How can a small protein grip a surface where greasy side chains lie among acids and amides? Covering the former pays, while burying the latter without a partner costs. The target here, a C40 family peptidase from Halomonas, poses this problem to an 83-residue minibinder. All structures and binding changes below are a model's predictions, not observations.

The target sequence is MTPLEFAAGAIGTPFRPHGRGPDYYDCYGLVAKAYREVLGLELPDYVSEYPRFKDHDRLSEVVAGACVHDWQAVDDPQPMDAVVIYRGGRPMHIGLYLGDGQVLHIEHGIEAVAEPVTAFRIEGFYRPRKARPCA

The starting binder is MKFIVEAKNLEELKKAIKSKNKTLLALFLAYYLKSGKEEPATDFDVSKDGDEVHLYFKRGGKNYVASFYITEDGRVAFTVNEV

Co-folded model of the target and the binder:
Amino acid sequence: MTPLEFAAGAIGTPFRPHGRGPDYYDCYGLVAKAYREVLGLELPDYVSEYPRFKDHDRLSEVVAGACVHDWQAVDDPQPMDAVVIYRGGRPMHIGLYLGDGQVLHIEHGIEAVAEPVTAFRIEGFYRPRKARPCA
Amino acid sequence: MKFIVEAKNLEELKKAIKSKNKTLLALFLAYYLKSGKEEPATDFDVSKDGDEVHLYFKRGGKNYVASFYITEDGRVAFTVNEV
């Protein structure tokens, strides 16, 4: 399955907090499902709104053995890279880069949709360094 | 079946047609159909034939083509046909 094929099947799926698909997604659940279906990789199952890819405070306190420090910031985004997006001045939202300047994402109040990178205030693009078991 | 596009992103769709951008055309089609998870579109391929751009795809075990063009009055039209 390609990133584009995943996106084509996901577009129009409604939002639900803690949604992990296929019937509902939240922002992280959509990205995690894509990693499973396209790459065969398991991402950590966070109970919070989204993982903090470079946050050193909250995630370290909550989760033993599951850590987003395995993500590498990248300057030249490629399909499947995670896109961290500002909401209300904080990097609280995540999407999936599809290539060609397009980001697949979902959040409260919308269905899953692809939008151009220019529609967002992007904090950064991130790629897994190494997958490891989640506790 | 023929559809006329009047979206606010019309200029981006025209650029995608002119450049044969498979990613943008496939994403537009998926958004328009909104039935992907039961019958997801797969096997996307794009070609250009004169003023028309063709997006080939498979869905529900059948082969389809979405044919996109820019109308004389500056809108975008497309058709979806089984092949």

The site combines helical target residues (L4, E5, A7, A8, G9), strand residues (including L98, Q102, A114 and P116) and loop residues (I11, G12, D100). The binder meets it with its second helix and the following loop. Every replacement is in the binder, and each design is compared with its parent, the best design so far.

Binder K34, in the second helix, grazes target E111. In the loop, K37 forms a backbone hydrogen bond with target G9 and a salt bridge with target D23, while T42 rests on target E5. What do K34H, K37A and T42R together do to predicted affinity? They lower it, and no reliable pose emerges. Losing the salt bridge may contribute, but the three effects cannot be separated.

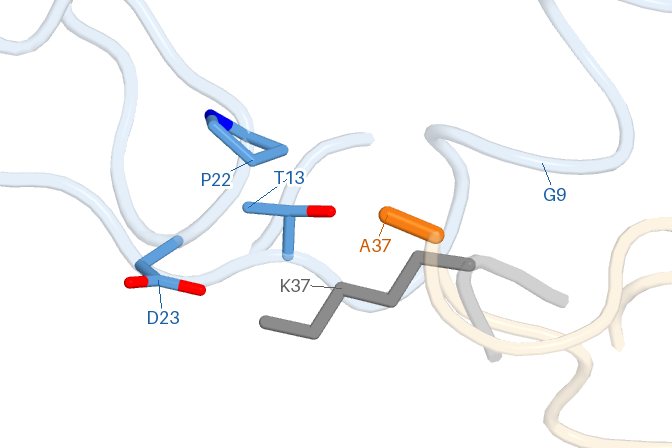
K37A is shown near target G9 and D23, with the old side chain gray, the new one orange and target residues blue. Here and below, any dashes link polar atoms that lie close in one sampled model; the text follows the consensus of the predictions, so the two can differ.

Binder loop residue D43 hydrogen-bonds through its backbone to target E5, placing two negative charges close together. Does D43K improve or worsen modelled binding? It worsens it greatly, leaving the placement uncertain. Charge alone would suggest a gain, so the aspartate may have another job, such as shaping the loop.

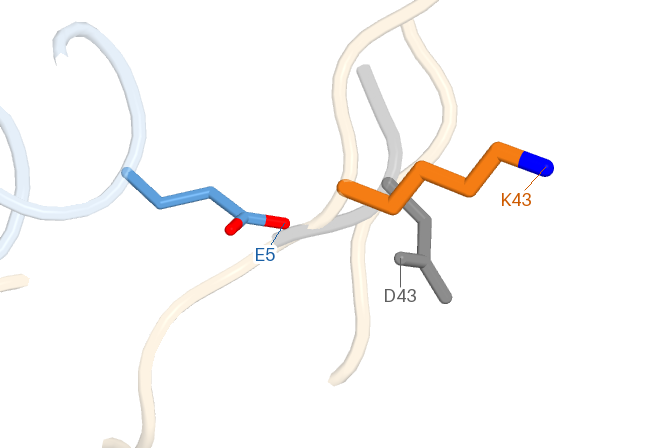
D43K is shown beside target E5.

Binder K22, early in the second helix, only brushes target L4. Is K22G expected to increase affinity? No, a large decrease is expected, with no dependable pose. So slight a contact hardly explains this; flexible glycine may destabilize the helix.

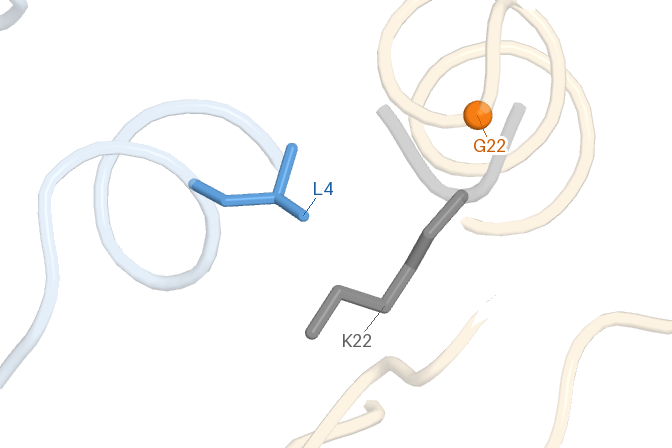
K22G is shown beside target L4.

Binder L24, in the same helix, lies against target Q102, while K37 bonds to target G9 and D23 and T42 touches target E5. Do L24E, K37I and T42I loosen the predicted hold? Yes, severely, and the binder finds no convincing position. The salt bridge is forfeited and an acid is added near target D100. Either could hurt, but neither is tested alone.

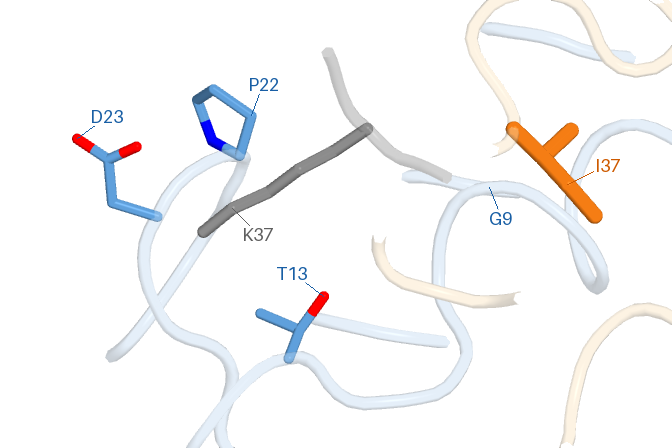
K37I, laid onto the parent's pose, is shown near target G9 and D23.

In the helix, binder T23 touches and hydrogen-bonds to target D100, and Y31 leans on target I11; D43 makes its backbone bond to target E5. Is the computed effect of T23F, Y31W and D43Y enhancing, neutral or detrimental? Strongly detrimental, with the pose unresolved. Three large rings may crowd the interface, and phenylalanine cannot replace threonine's hydroxyl.

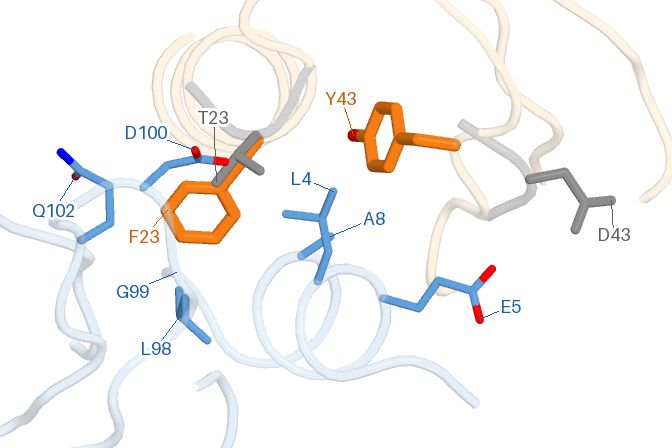
T23F and D43Y, laid onto the parent's pose, are shown near target L4, E5, D100 and Q102.

Binder T23 bonds to target D100, and T42 rests on target E5. What do T23V and T42N do to predicted affinity? They lower it, and the arrangement becomes uncertain. Valine has threonine's shape without its hydroxyl, making the hydrogen bond a plausible casualty, though T42N could also be responsible.

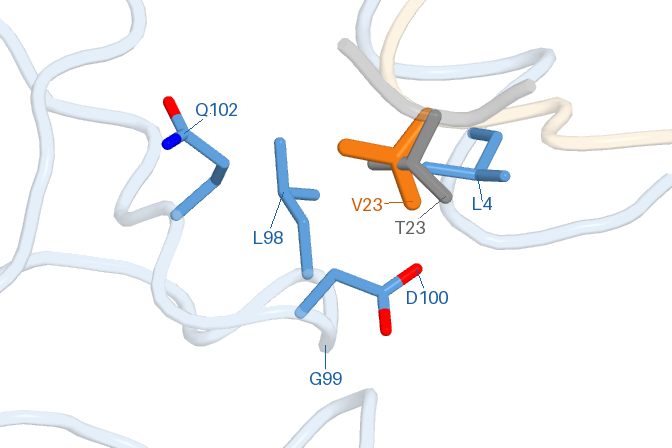
T23V is shown near target L98, D100 and Q102.

Binder L27, midway along the helix, nestles among target L4, L98, Q102 and A114. Does L27M improve or worsen modelled binding? It worsens it, and no trustworthy pose results. Methionine is also hydrophobic, but its flexible, unbranched chain may settle less readily in this parent's surroundings.

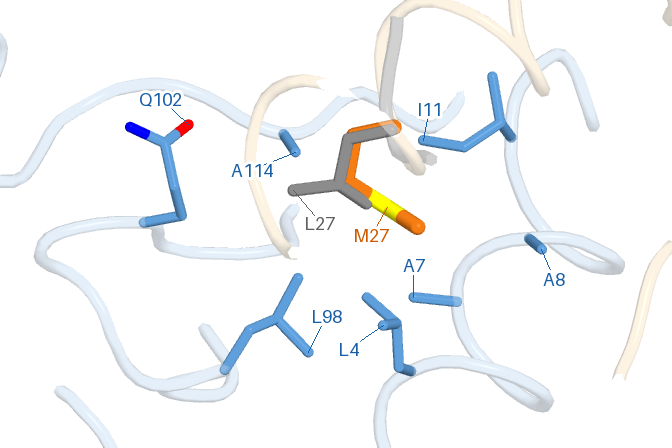
L27M is shown among target L4, I11, L98, Q102 and A114.

Binder Y31 leans on target I11. Is Y31N expected to increase affinity? No, little change is expected. The asparagine only skims target I11 and V113, suggesting that the aromatic ring contributes little. The starting design remains the parent.

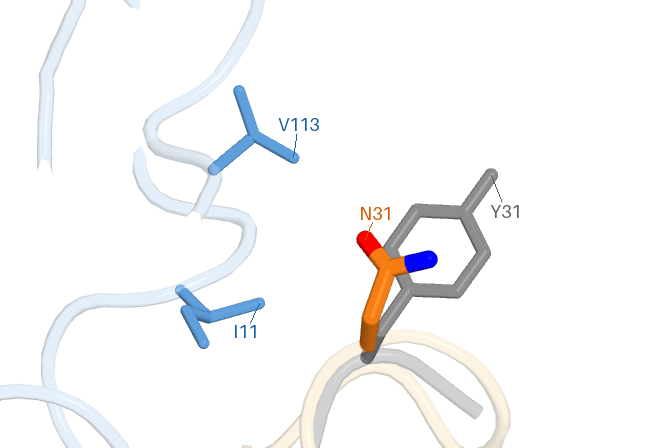
Y31N is shown near target I11 and V113.

Binder A30, in the helix, sits against target A8, and D43 bonds to target E5. Do A30E and D43Y weaken the predicted hold? Yes, greatly, with no credible pose. Glutamate probably suits a close nonpolar contact poorly, but losing D43, already costly alone, could suffice.

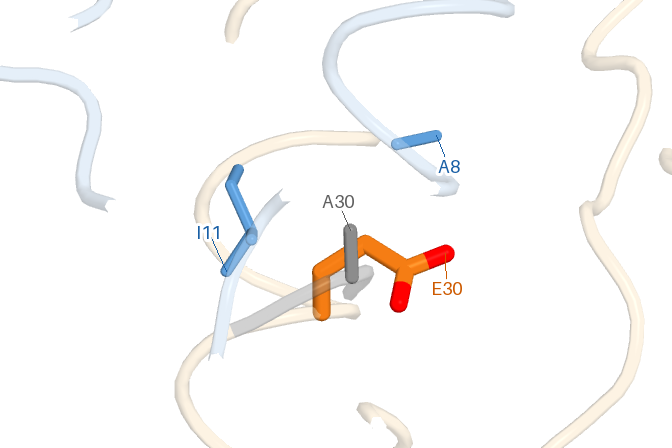
A30E, laid onto the parent's pose, is shown near target A8 and I11.

Binder L27 contacts target L4, L98, Q102 and A114, and Y31 contacts target I11 one turn away. How should the computed effect of L27M with Y31Q be classified? As neutral, so the parent stays. M27 gives up target Q102 but adds A7, A8 and I11, and Q31 still touches I11. Binder K22 and T23 gain packing on target L4 and Q102 respectively, while binder F44 leaves target E5. Since L27M alone does worse, glutamine may help accommodate the methionine.

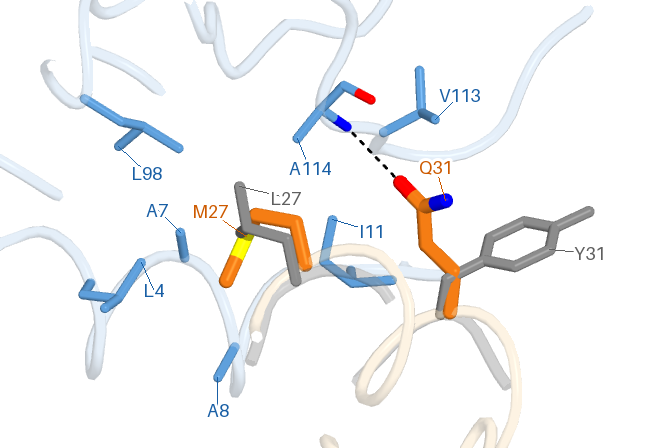
L27M and Y31Q are shown near target A7, A8, I11, L98 and A114.

Binder A26, in the helix, touches target L4. What does A26V do to predicted affinity? It raises it greatly, and this design becomes the parent. V26 touches the same leucine, probably covering it more fully with two extra methyl groups. Elsewhere, binder E12 gains a hydrogen bond to target Q102 and binder F44 loses contact with L4, so a small shift in seating may also contribute.

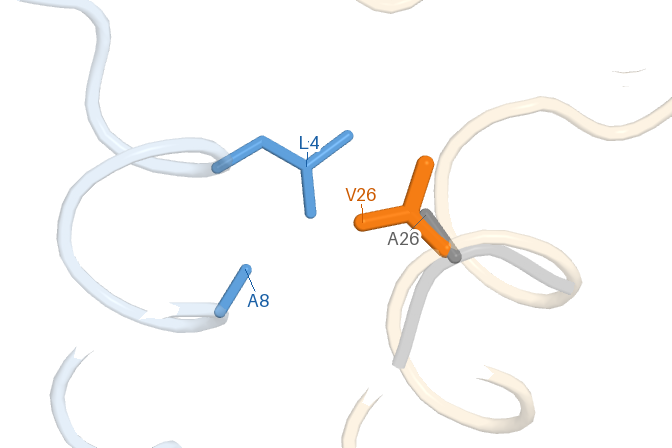
A26V is shown beside target L4 and A8.

Binder L24 touches target Q102, L27 sits among target L4, L98, Q102 and A114, and loop residue A41 grazes target E5. Do L24A, L27M and A41P improve or worsen modelled binding? They improve it, and all three join V26 in the new parent. A24 still meets target Q102, M27 spans target A7, A8, I11, L98 and A114, and P41 rests on target A8. Binder N21 now hydrogen-bonds to the backbone of target D100, binder K22 packs against target L4, and binder E12 trades its bond to target Q102 for contact with P116. Proline may stiffen the loop and alanine may let the helix settle around methionine, but the credit belongs to the group.

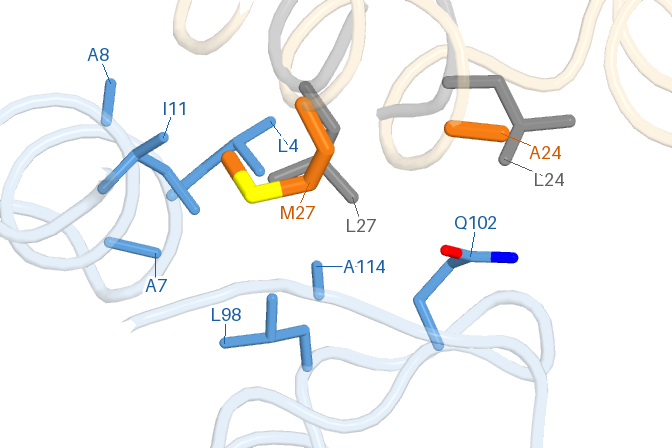
L27M and L24A are shown near target A8, I11, L98, Q102 and A114.

In the loop, binder P41 touches target A8, T42 touches E5, and F44 covers target L4, E5 and A8. Are P41Y, T42V and F44V expected to increase affinity? No, a large decrease is expected. Y41 and V42 keep their predecessors' partners, but V44 reaches only L4. Binder D43 also loses its backbone bond to target E5. Removing both the rigid proline and the broad phenylalanine may unseat the loop, although no replacement is isolated.

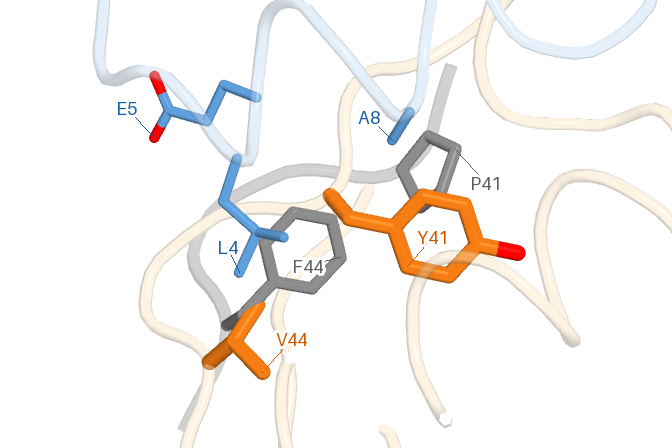
F44V and P41Y are shown near target L4, E5 and A8.

Binder E12, in the first helix, touches target P116, while loop residue E38 has no lasting target contact. Do E12N and E38K reduce the predicted hold? No, it is essentially unaffected, and neither is kept. N12 merely brushes P116 and K38 finds no steady partner, suggesting that these peripheral charges matter little.

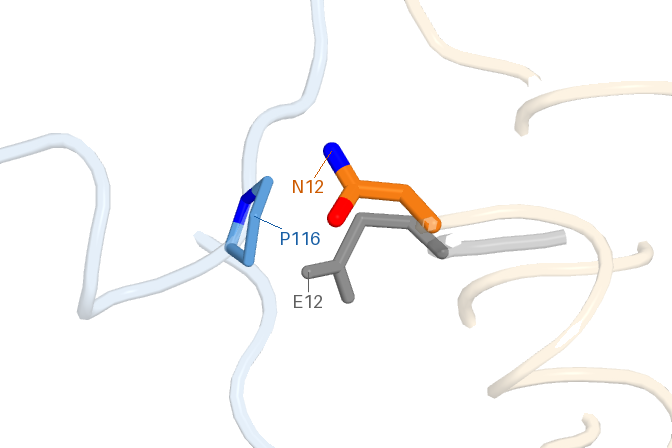
E12N is shown near target P116.

Binder E12 touches target P116, and Y31 leans on target I11. Is the computed effect of E12N with Y31Q enhancing, neutral or detrimental? Enhancing, and both enter the parent. N12 again only brushes P116, Q31 keeps contact with I11, and binder K34 now lies against target G12. Glutamine may let this end of the helix sit closer, echoing its earlier compatibility with M27, but a contribution from N12 cannot be excluded.

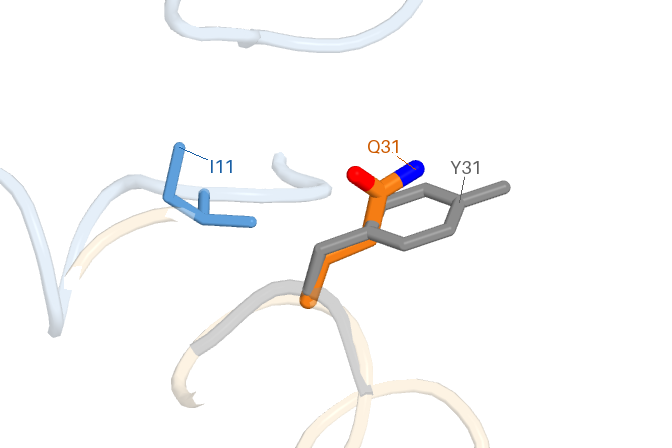
Y31Q is shown beside target I11.

Binder E52, in the third strand, makes no steady contact with the target. What does E52I do to predicted affinity? Nothing meaningful, and the parent stands. The isoleucine is likewise out of contact, so its hydrophobic surface presumably has nothing on the target to cover.

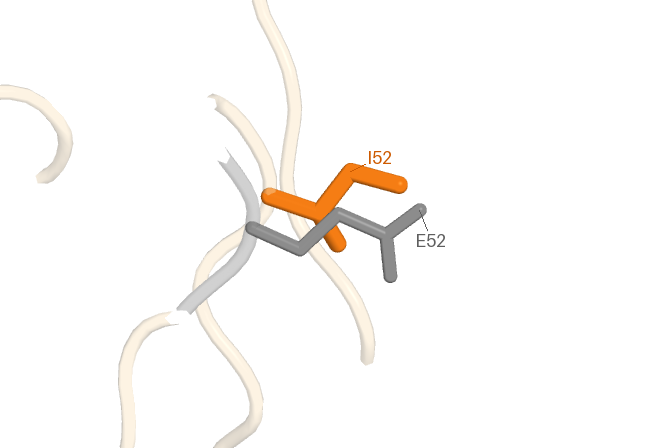
E52I is shown with no target residue close enough to draw.

The best design overall carries E12N, L24A, A26V, L27M, Y31Q and A41P. It has a confidently modelled interface and is predicted to bind far better than the start.

Its sequence is MKFIVEAKNLENLKKAIKSKNKTALVMFLAQYLKSGKEEPPTDFDVSKDGDEVHLYFKRGGKNYVASFYITEDGRVAFTVNEV

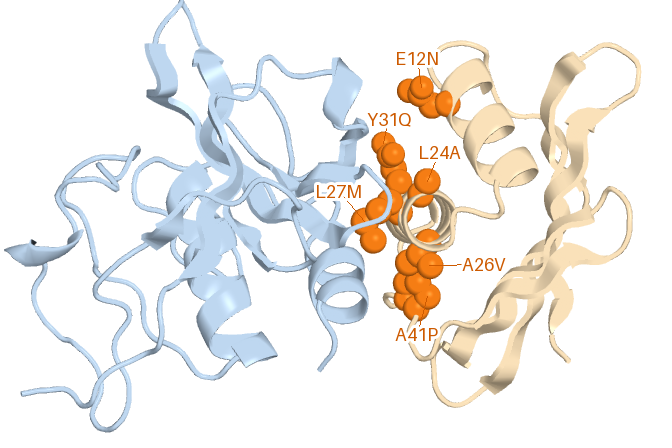
The final complex shows the target in pale blue and the binder in pale orange, with changed side chains as orange spheres.

For this target, the predictions favor a helix with closely fitted nonpolar side chains. The clearest gain is valine at binder position 26, against target L4. Methionine at 27 covers the patch from target A7 and I11 to L98 and A114, but is favored only alongside other replacements. The best design surrounds it with small alanines at 24 and 30 and glutamine at 31, and uses binder N21 and T23 to hydrogen-bond with target D100. In the loop, the predictions favor retaining P41, T42, D43 and F44 along target L4, E5 and A8.

They most clearly disfavor glycine at binder position 22 and lysine at 43. On weaker evidence, from combined replacements, they also disfavor losing the hydroxyl at 23 or the lysine at 37, adding acids at 24 or 30, introducing several large rings, and shrinking F44.